# Nanobody mutations at a helical surface of Methanosarcina kinesin

The binder, a nanobody, covers a largely helical surface of kinesin from Methanosarcina, where tyrosines and aliphatic side chains lie among polar and charged groups. All structures and binding effects described here are computed estimates that await experimental confirmation.

Target sequence, possibly a single domain: MSEKVLGPQHPDVAITLNNLAILYYYTERCNEALPLFKCSLKIFESKPGSAHPYFKMIEQSIEVLKAKTEEK

Starting nanobody: QVQLQESGGGLVQPGGSLRLSCAASGLTISDNDMSWYRQAPGKERELVATTYFRSGRTQYADSVKGRFTISRDNAKNTVSLQMNSLKPEDTAVYYCNLTDVTRGMLNDYWGQGTQVTVSS

Co-folded model of the target and the binder:
């Protein structure tokens, strides 16, 4: 993806992961979308940080996907 | 402002049927995934059924397959849950849910809930 240009901890990588996760969601592949949002959350936690409004929105997205994957 | 209003809950004997309805305002359901969740006392909220707007496909929890049917009426902007062959373990507050995709995020909107009680 854009890791070499922007680095793996850049917020743009997190946004790209979110977009890919949505494509998986749209094709009902929630189990593949879930780890992408989790990776995005980790990136946002480090920069810009968990106080950023997007951090909570990513957390919400994870909870939506967990419910639809029926995590054990 | 998105609002979801459930109706149709009540008390029913085992083996009975109920039909829940959810009226949406502030967003059209035709462009959003719609779900029903339920929460029994002392338990976590769990997904019961989803209808996906892109594919039209429905998904059900194993515990309700063959007994519950989710449907949408885009003209009335409503989603319904037909619940047949009800069992005491179906007793819960049922919540209507709308999942919206904005800026690469999944956003949930929730109704107030409607009580379903299955008791002999």

Numbering is sequential along each chain and follows no antibody scheme. Every mutation is in the binder.

## Trial 1: Y52N

Binder Y52, in CDR2, rests against target E28. With Y52N, predicted binding weakens relative to the starting design. No reliable pose emerges, but asparagine plausibly lacks the packing surface of the ring.

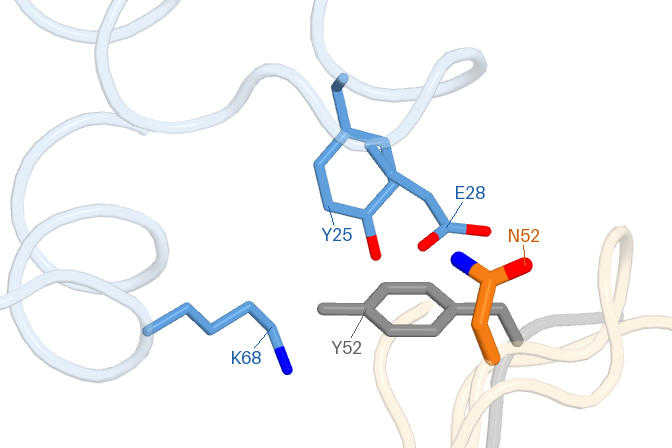
Y52N beside target Y25, E28 and K68, with the old side chain gray, the new orange and target residues blue. Dashes in these pictures mark polar contacts in a single prediction; the discussion ignores those that don't recur across predictions.

## Trial 2: Y52M+R54T+S55R

In CDR2, Y52 and S55 contact target E28, while R54 lies against target Y26. Versus the starting design, this variant is predicted to bind far worse. Its placement is uncertain, though disturbing these neighboring contacts together may undermine the loop's grip.

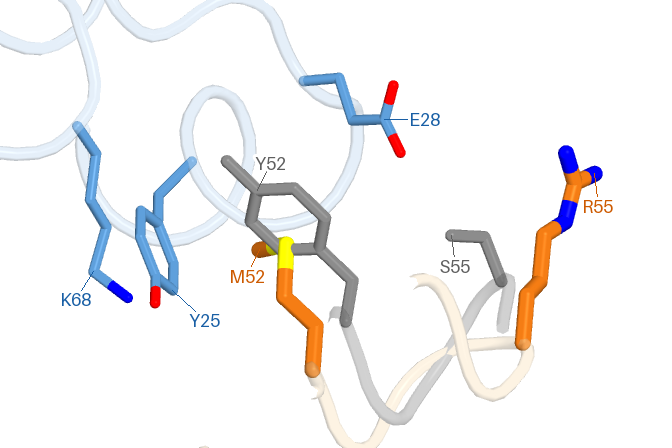
Y52M+S55R near target Y25, E28 and K68.

## Trial 3: S55Y+G104N+D108S

Binder S55 hydrogen-bonds to target E28; in CDR3, G104 grazes target N18, N19, I22 and F37, and D108 meets target V64. With these mutations present, the predicted hold stays about the same. Binder N104 packs more closely and hydrogen-bonds to target N19, perhaps offsetting the faint contacts left at Y55 and S108.

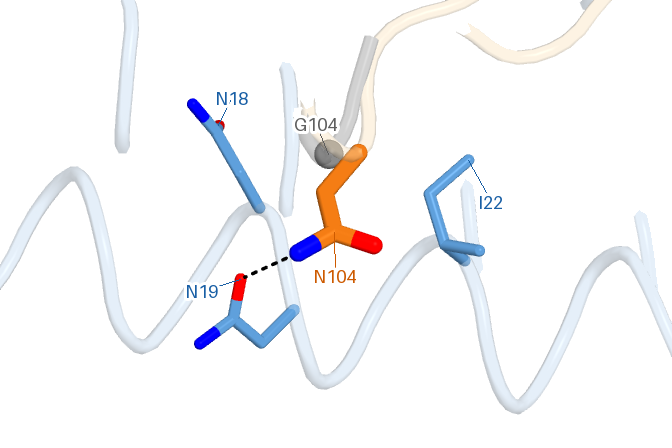
G104N near target N18, N19 and I22.

## Trial 4: S35N+Y52D+R54P+S55W

S35, in CDR1, hydrogen-bonds to target K68, and the CDR2 residues engage target Y26 and E28. The variant shows much poorer predicted binding. It cannot be placed confidently; repulsion between the new aspartate and target E28 is one possible cause.

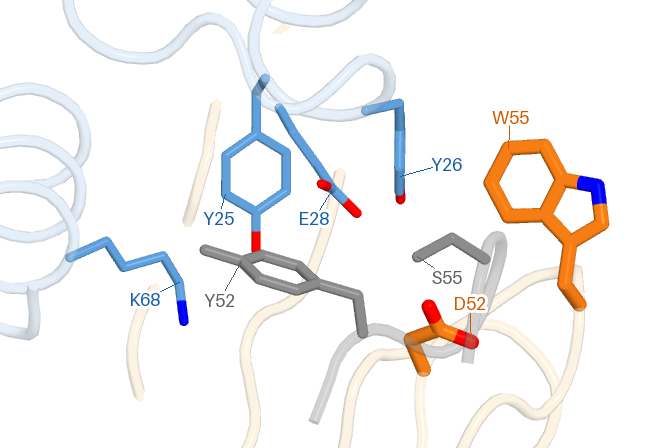
Y52D+S55W near target Y25, Y26, E28 and K68.

## Trial 5: T50Y+S55H+V101L+L106V

Binder T50 skims target K68, S55 bonds to target E28, and V101 and L106 share target I22 and Y25. When these mutations enter the binder, predicted affinity falls sharply. The geometry is unresolved, but even exchanges among hydrophobic residues could spoil a close fit.

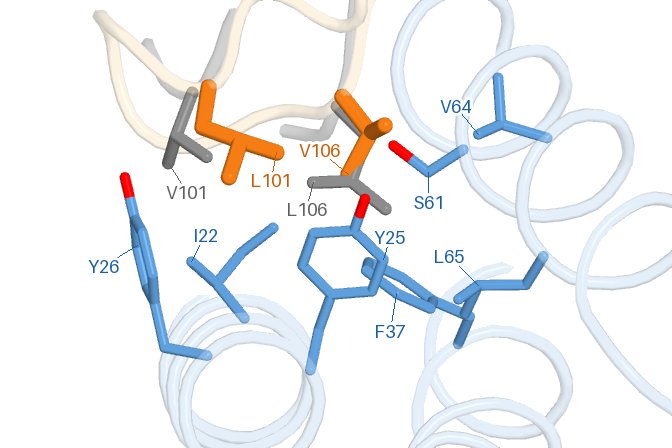
V101L+L106V near target I22, Y25, Y26, V64 and L65.

## Trial 6: R54V+S55K+R103M+G104K

Binder R54 and S55 contact target Y26 and E28, whereas R103 has no steady partner and G104 only glancing ones. Predicted binding is greatly weakened relative to the starting design. Without a dependable pose, the loss cannot be assigned to either loop.

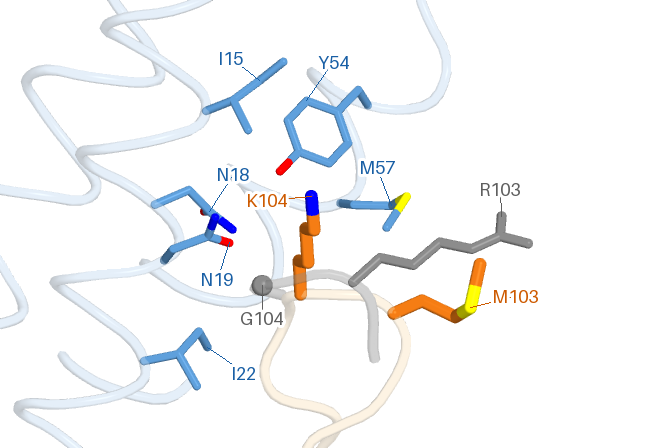
R103M+G104K near target N18, N19, I22 and Y54.

## Trial 7: D108N

Binder D108 lies against target V64. Versus the starting design, D108N is predicted to bind better, and it is carried forward. The asparagine only brushes target Q60 and V64, but binder T50 and Y52 gain packing against target K68. Removing a charge beside a hydrophobic residue may lower the cost of shedding water.

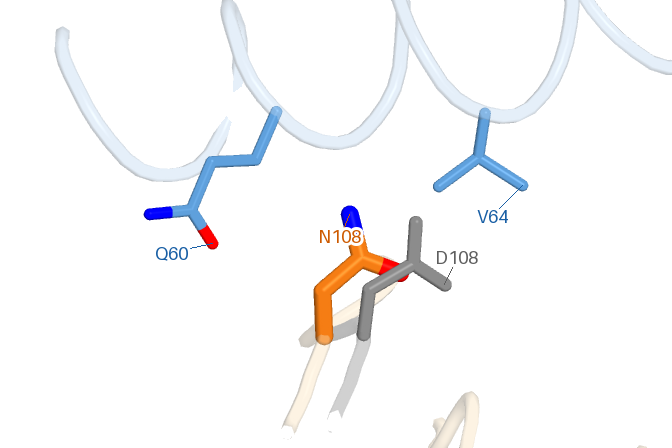
D108N near target Q60 and V64.

## Trial 8: T58L+G104F+N107Q

Binder T58 has no stable contact, G104 skirts the patch around target N19, and N107 grazes target M57 and Q60. With these mutations present, the predicted hold loosens. Binder F104 reaches target Y54 and Q107 meets target M57, but L106 loses target V64, suggesting that added bulk shifts CDR3.

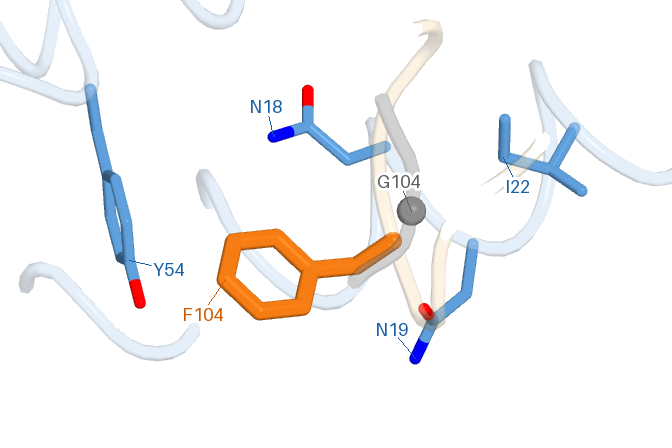
G104F near target N18, N19, I22 and Y54.

## Trial 9: S35G+Y52F+L106T

Binder S35 now skims target K68, Y52 contacts target E28 and K68, and L106 nestles among target I22, Y25, F37, S61, V64 and L65. The variant shows much poorer predicted binding. Binder F52 preserves the ring's contacts, whereas T106 keeps only its backbone hydrogen bond to target S61. Lost leucine packing is a likely contributor, although it is not tested alone.

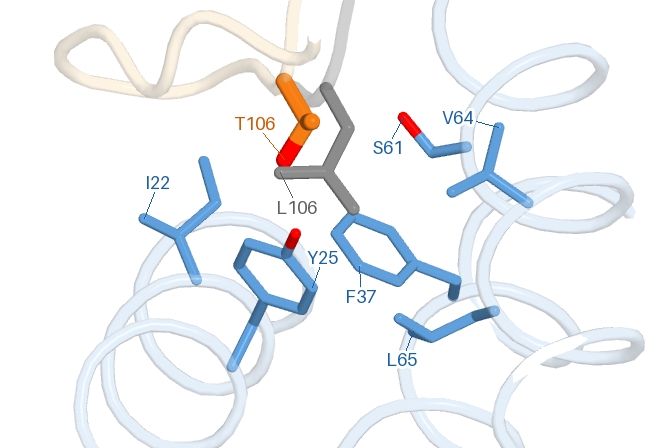
L106T near target I22, Y25, F37, S61, V64 and L65.

## Trial 10: Y52A+R54N+V101H+G104D

Binder Y52, R54 and V101 together cover target I22, Y26, E28 and K68, with G104 close to target N19. When all are replaced, predicted affinity drops steeply. No trustworthy pose results; losing the ring and making CDR3 more polar may both contribute.

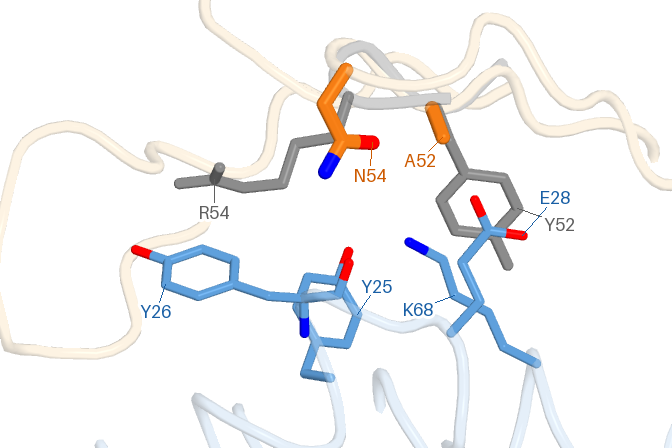
Y52A+R54N laid onto the earlier design's pose, near target Y25, Y26, E28 and K68.

## Trial 11: R54Y+Q59E+G104Q

Binder R54 meets target Y26, Q59 bonds to the backbone of target K68 and touches target E71, and G104 makes only light contact. Predicted binding is much weakened relative to the best design so far. The arrangement is uncertain, but the new glutamate could repel target E71.

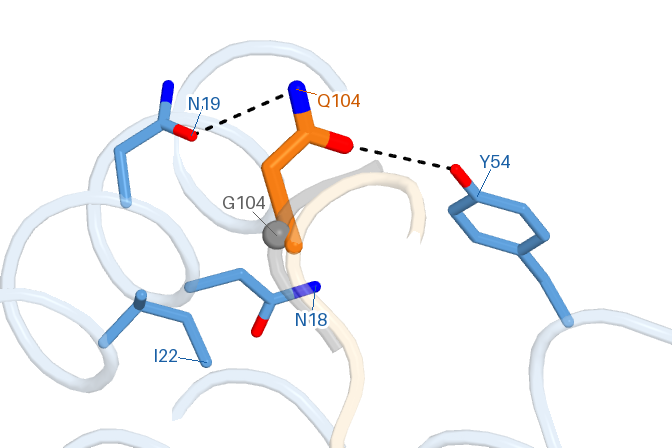
G104Q near target N18, N19, I22 and Y54.

## Trial 12: R103P

Binder R103 only brushes target Y54. Versus the best design so far, R103P is predicted to bind worse. Proline finds no steady partner and, despite gains elsewhere, binder V101 loses target I22 while M105 loses target Y54 and I58. Its constrained backbone may reposition these neighbors.

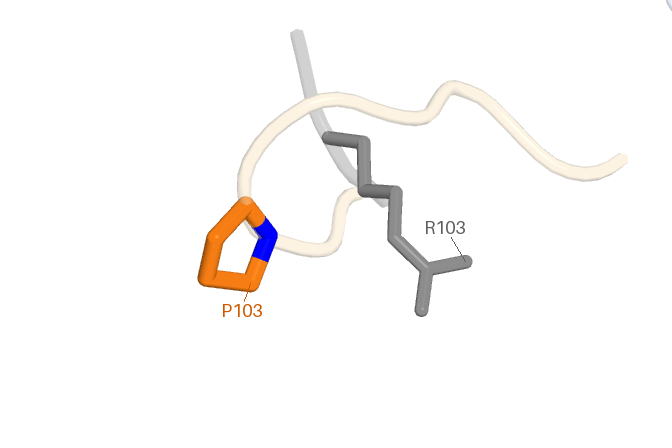
R103P with the old binder laid onto the new pose and no target residue close enough to draw.

## Trial 13: G104K

Binder G104 lightly touches target N18, N19, I22 and F37. With G104K present, the predicted hold loosens. Lysine adds no firm contact, binder V101 and L106 both lose target I22, and M105 loses target I58. A long, charged side chain seems poorly accommodated here.

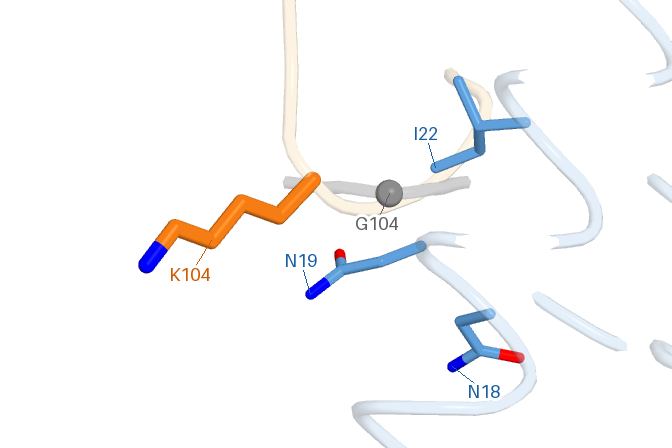
G104K near target N18, N19 and I22.

## Trial 14: T50A+R54Y+S55N+L106K

Binder T50, R54 and S55 contact target K68, Y26 and E28 respectively, while L106 occupies the hydrophobic patch. The variant shows far poorer predicted binding. No convincing pose is found, though burying lysine in place of leucine would probably be costly.

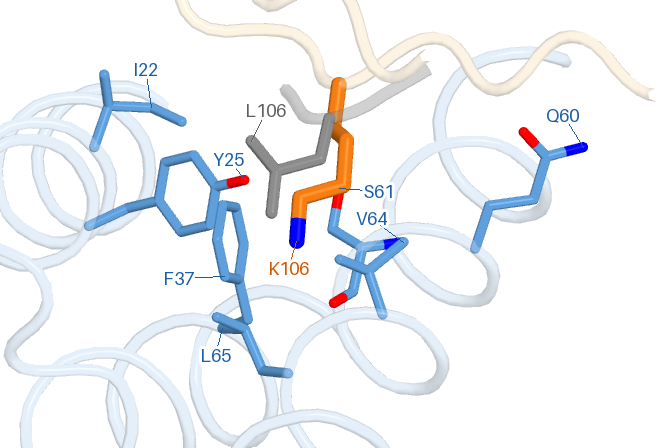
L106K laid onto the earlier design's pose, near target I22, Y25, F37, V64 and L65.

## Trial 15: R103P+G104T+M105Y

Binder R103 and G104 make marginal contacts, while M105 lies against target Y54, M57 and I58. When these mutations enter together, predicted affinity rises, and all are carried forward. Binder T104 packs against target I15 and N18 and hydrogen-bonds to target N19, while Y105 keeps methionine's partners. Since proline alone is unfavorable, its new neighbors apparently accommodate or outweigh it.

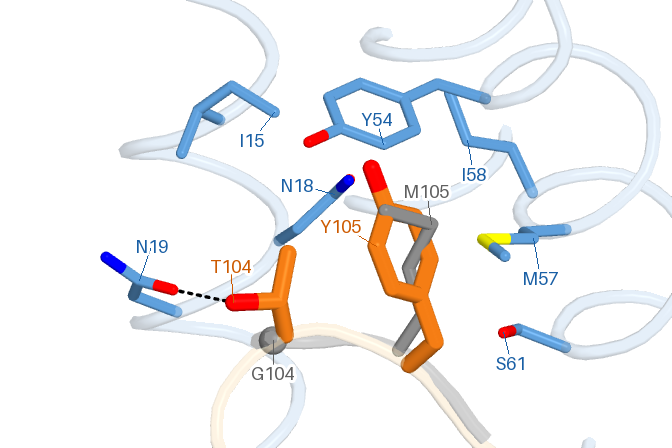
G104T+M105Y near target I15, N18, N19, Y54, M57 and I58.

## Trial 16: D31N+T99V+V101A+N108T

Binder D31 has no steady partner, T99 and N108 graze the surface around target V64, and V101 contacts target I22, Y25 and Y26. Predicted binding improves relative to the best design so far, and the set is retained. Binder V99 packs against target Y25 and V64, A101 forms a backbone hydrogen bond to target Y26, and T108 hydrogen-bonds to target Q60. With binder N31 still unengaged, a closer CDR3 fit seems likely, though no single mutation can be credited.

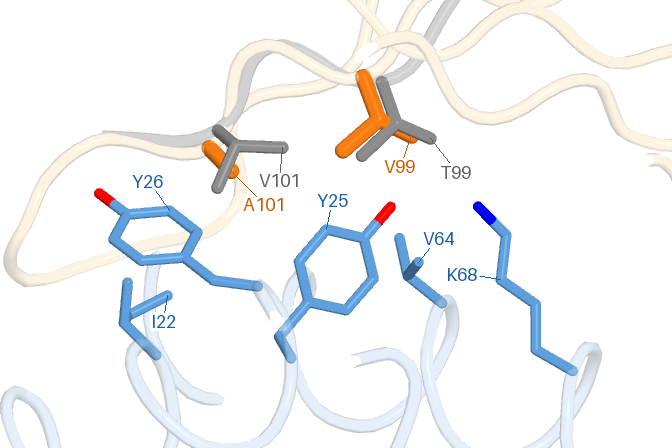
T99V+V101A near target I22, Y25, Y26, V64 and K68.

## Trial 17: T104V

Binder T104 touches target N18 and hydrogen-bonds to target N19. Versus the best design so far, T104V is predicted to bind about equally well, and threonine stays. Valine makes a backbone hydrogen bond to target N18, while binder A101 loses its bond to target Y26. Compact shape may matter more here than the hydroxyl.

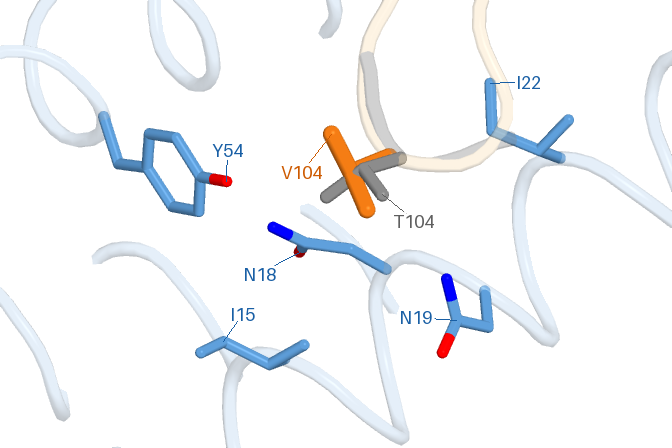
T104V near target I15, N18, N19, I22 and Y54.

## Trial 18: T104F+Y105G+T108F

Binder T104 and T108 hydrogen-bond to target N19 and Q60, and Y105 rests on target Y54 and M57. With these mutations present, the predicted hold loosens greatly. Both phenylalanines find packing partners, but the threonines' bonds disappear and glycine scarcely reaches the target. Rings at new positions apparently cannot make up for these combined losses.

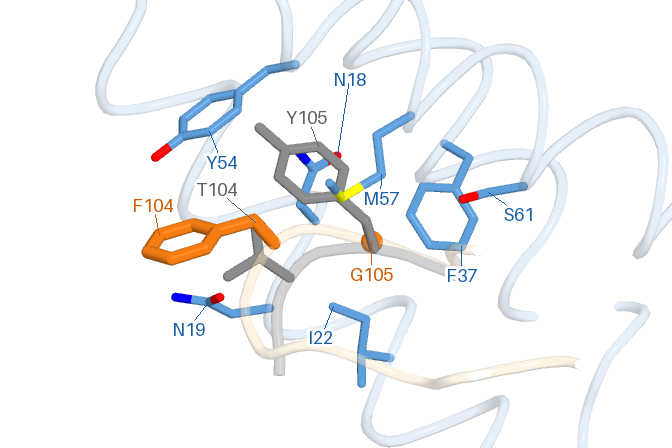
T104F+Y105G near target N18, N19, I22, Y54 and M57.

## The resulting design and the target's preferences

The best design overall, from trial 16, carries D31N+T99V+V101A+R103P+G104T+M105Y+D108T. It is predicted to bind far better than the start, with a confidently modelled interface.

Final sequence: QVQLQESGGGLVQPGGSLRLSCAASGLTISNNDMSWYRQAPGKERELVATTYFRSGRTQYADSVKGRFTISRDNAKNTVSLQMNSLKPEDTAVYYCNLVDATPTYLNTYWGQGTQVTVSS

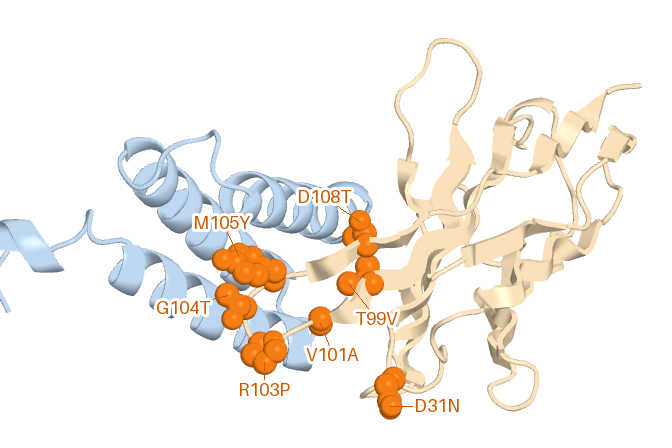
The final complex, with the target pale blue, the binder pale orange and side chains that differ from the start as orange spheres.

The predictions favor a hydrophobic CDR3 center with polar edges. Binder L106 covers target I22, Y25, V64 and L65, supported by small nonpolar residues at binder positions 99 and 101, while a large side chain at 105 meets target Y54 and M57. Compact, uncharged residues suit binder positions 104 and 108, beside target N19 and Q60.

They also favor preserving the original contacts elsewhere. In CDR2, aromatic Y52, hydrogen-bonding S55 and salt-bridging R57 surround target E28, with R54 against target Y26 and neutral Q59 at the backbone of target K68. Binder D33 bonds to target Y25, and framework Y37 and L47 cover target A67.

The changes to avoid are a shorter or polar residue at binder position 106, a long or bulky one at 104, glycine at 105, loss of the ring at 52 and extensive replacement of CDR2. Most of these cautions rest on combined mutations, so they are less certain for any single position.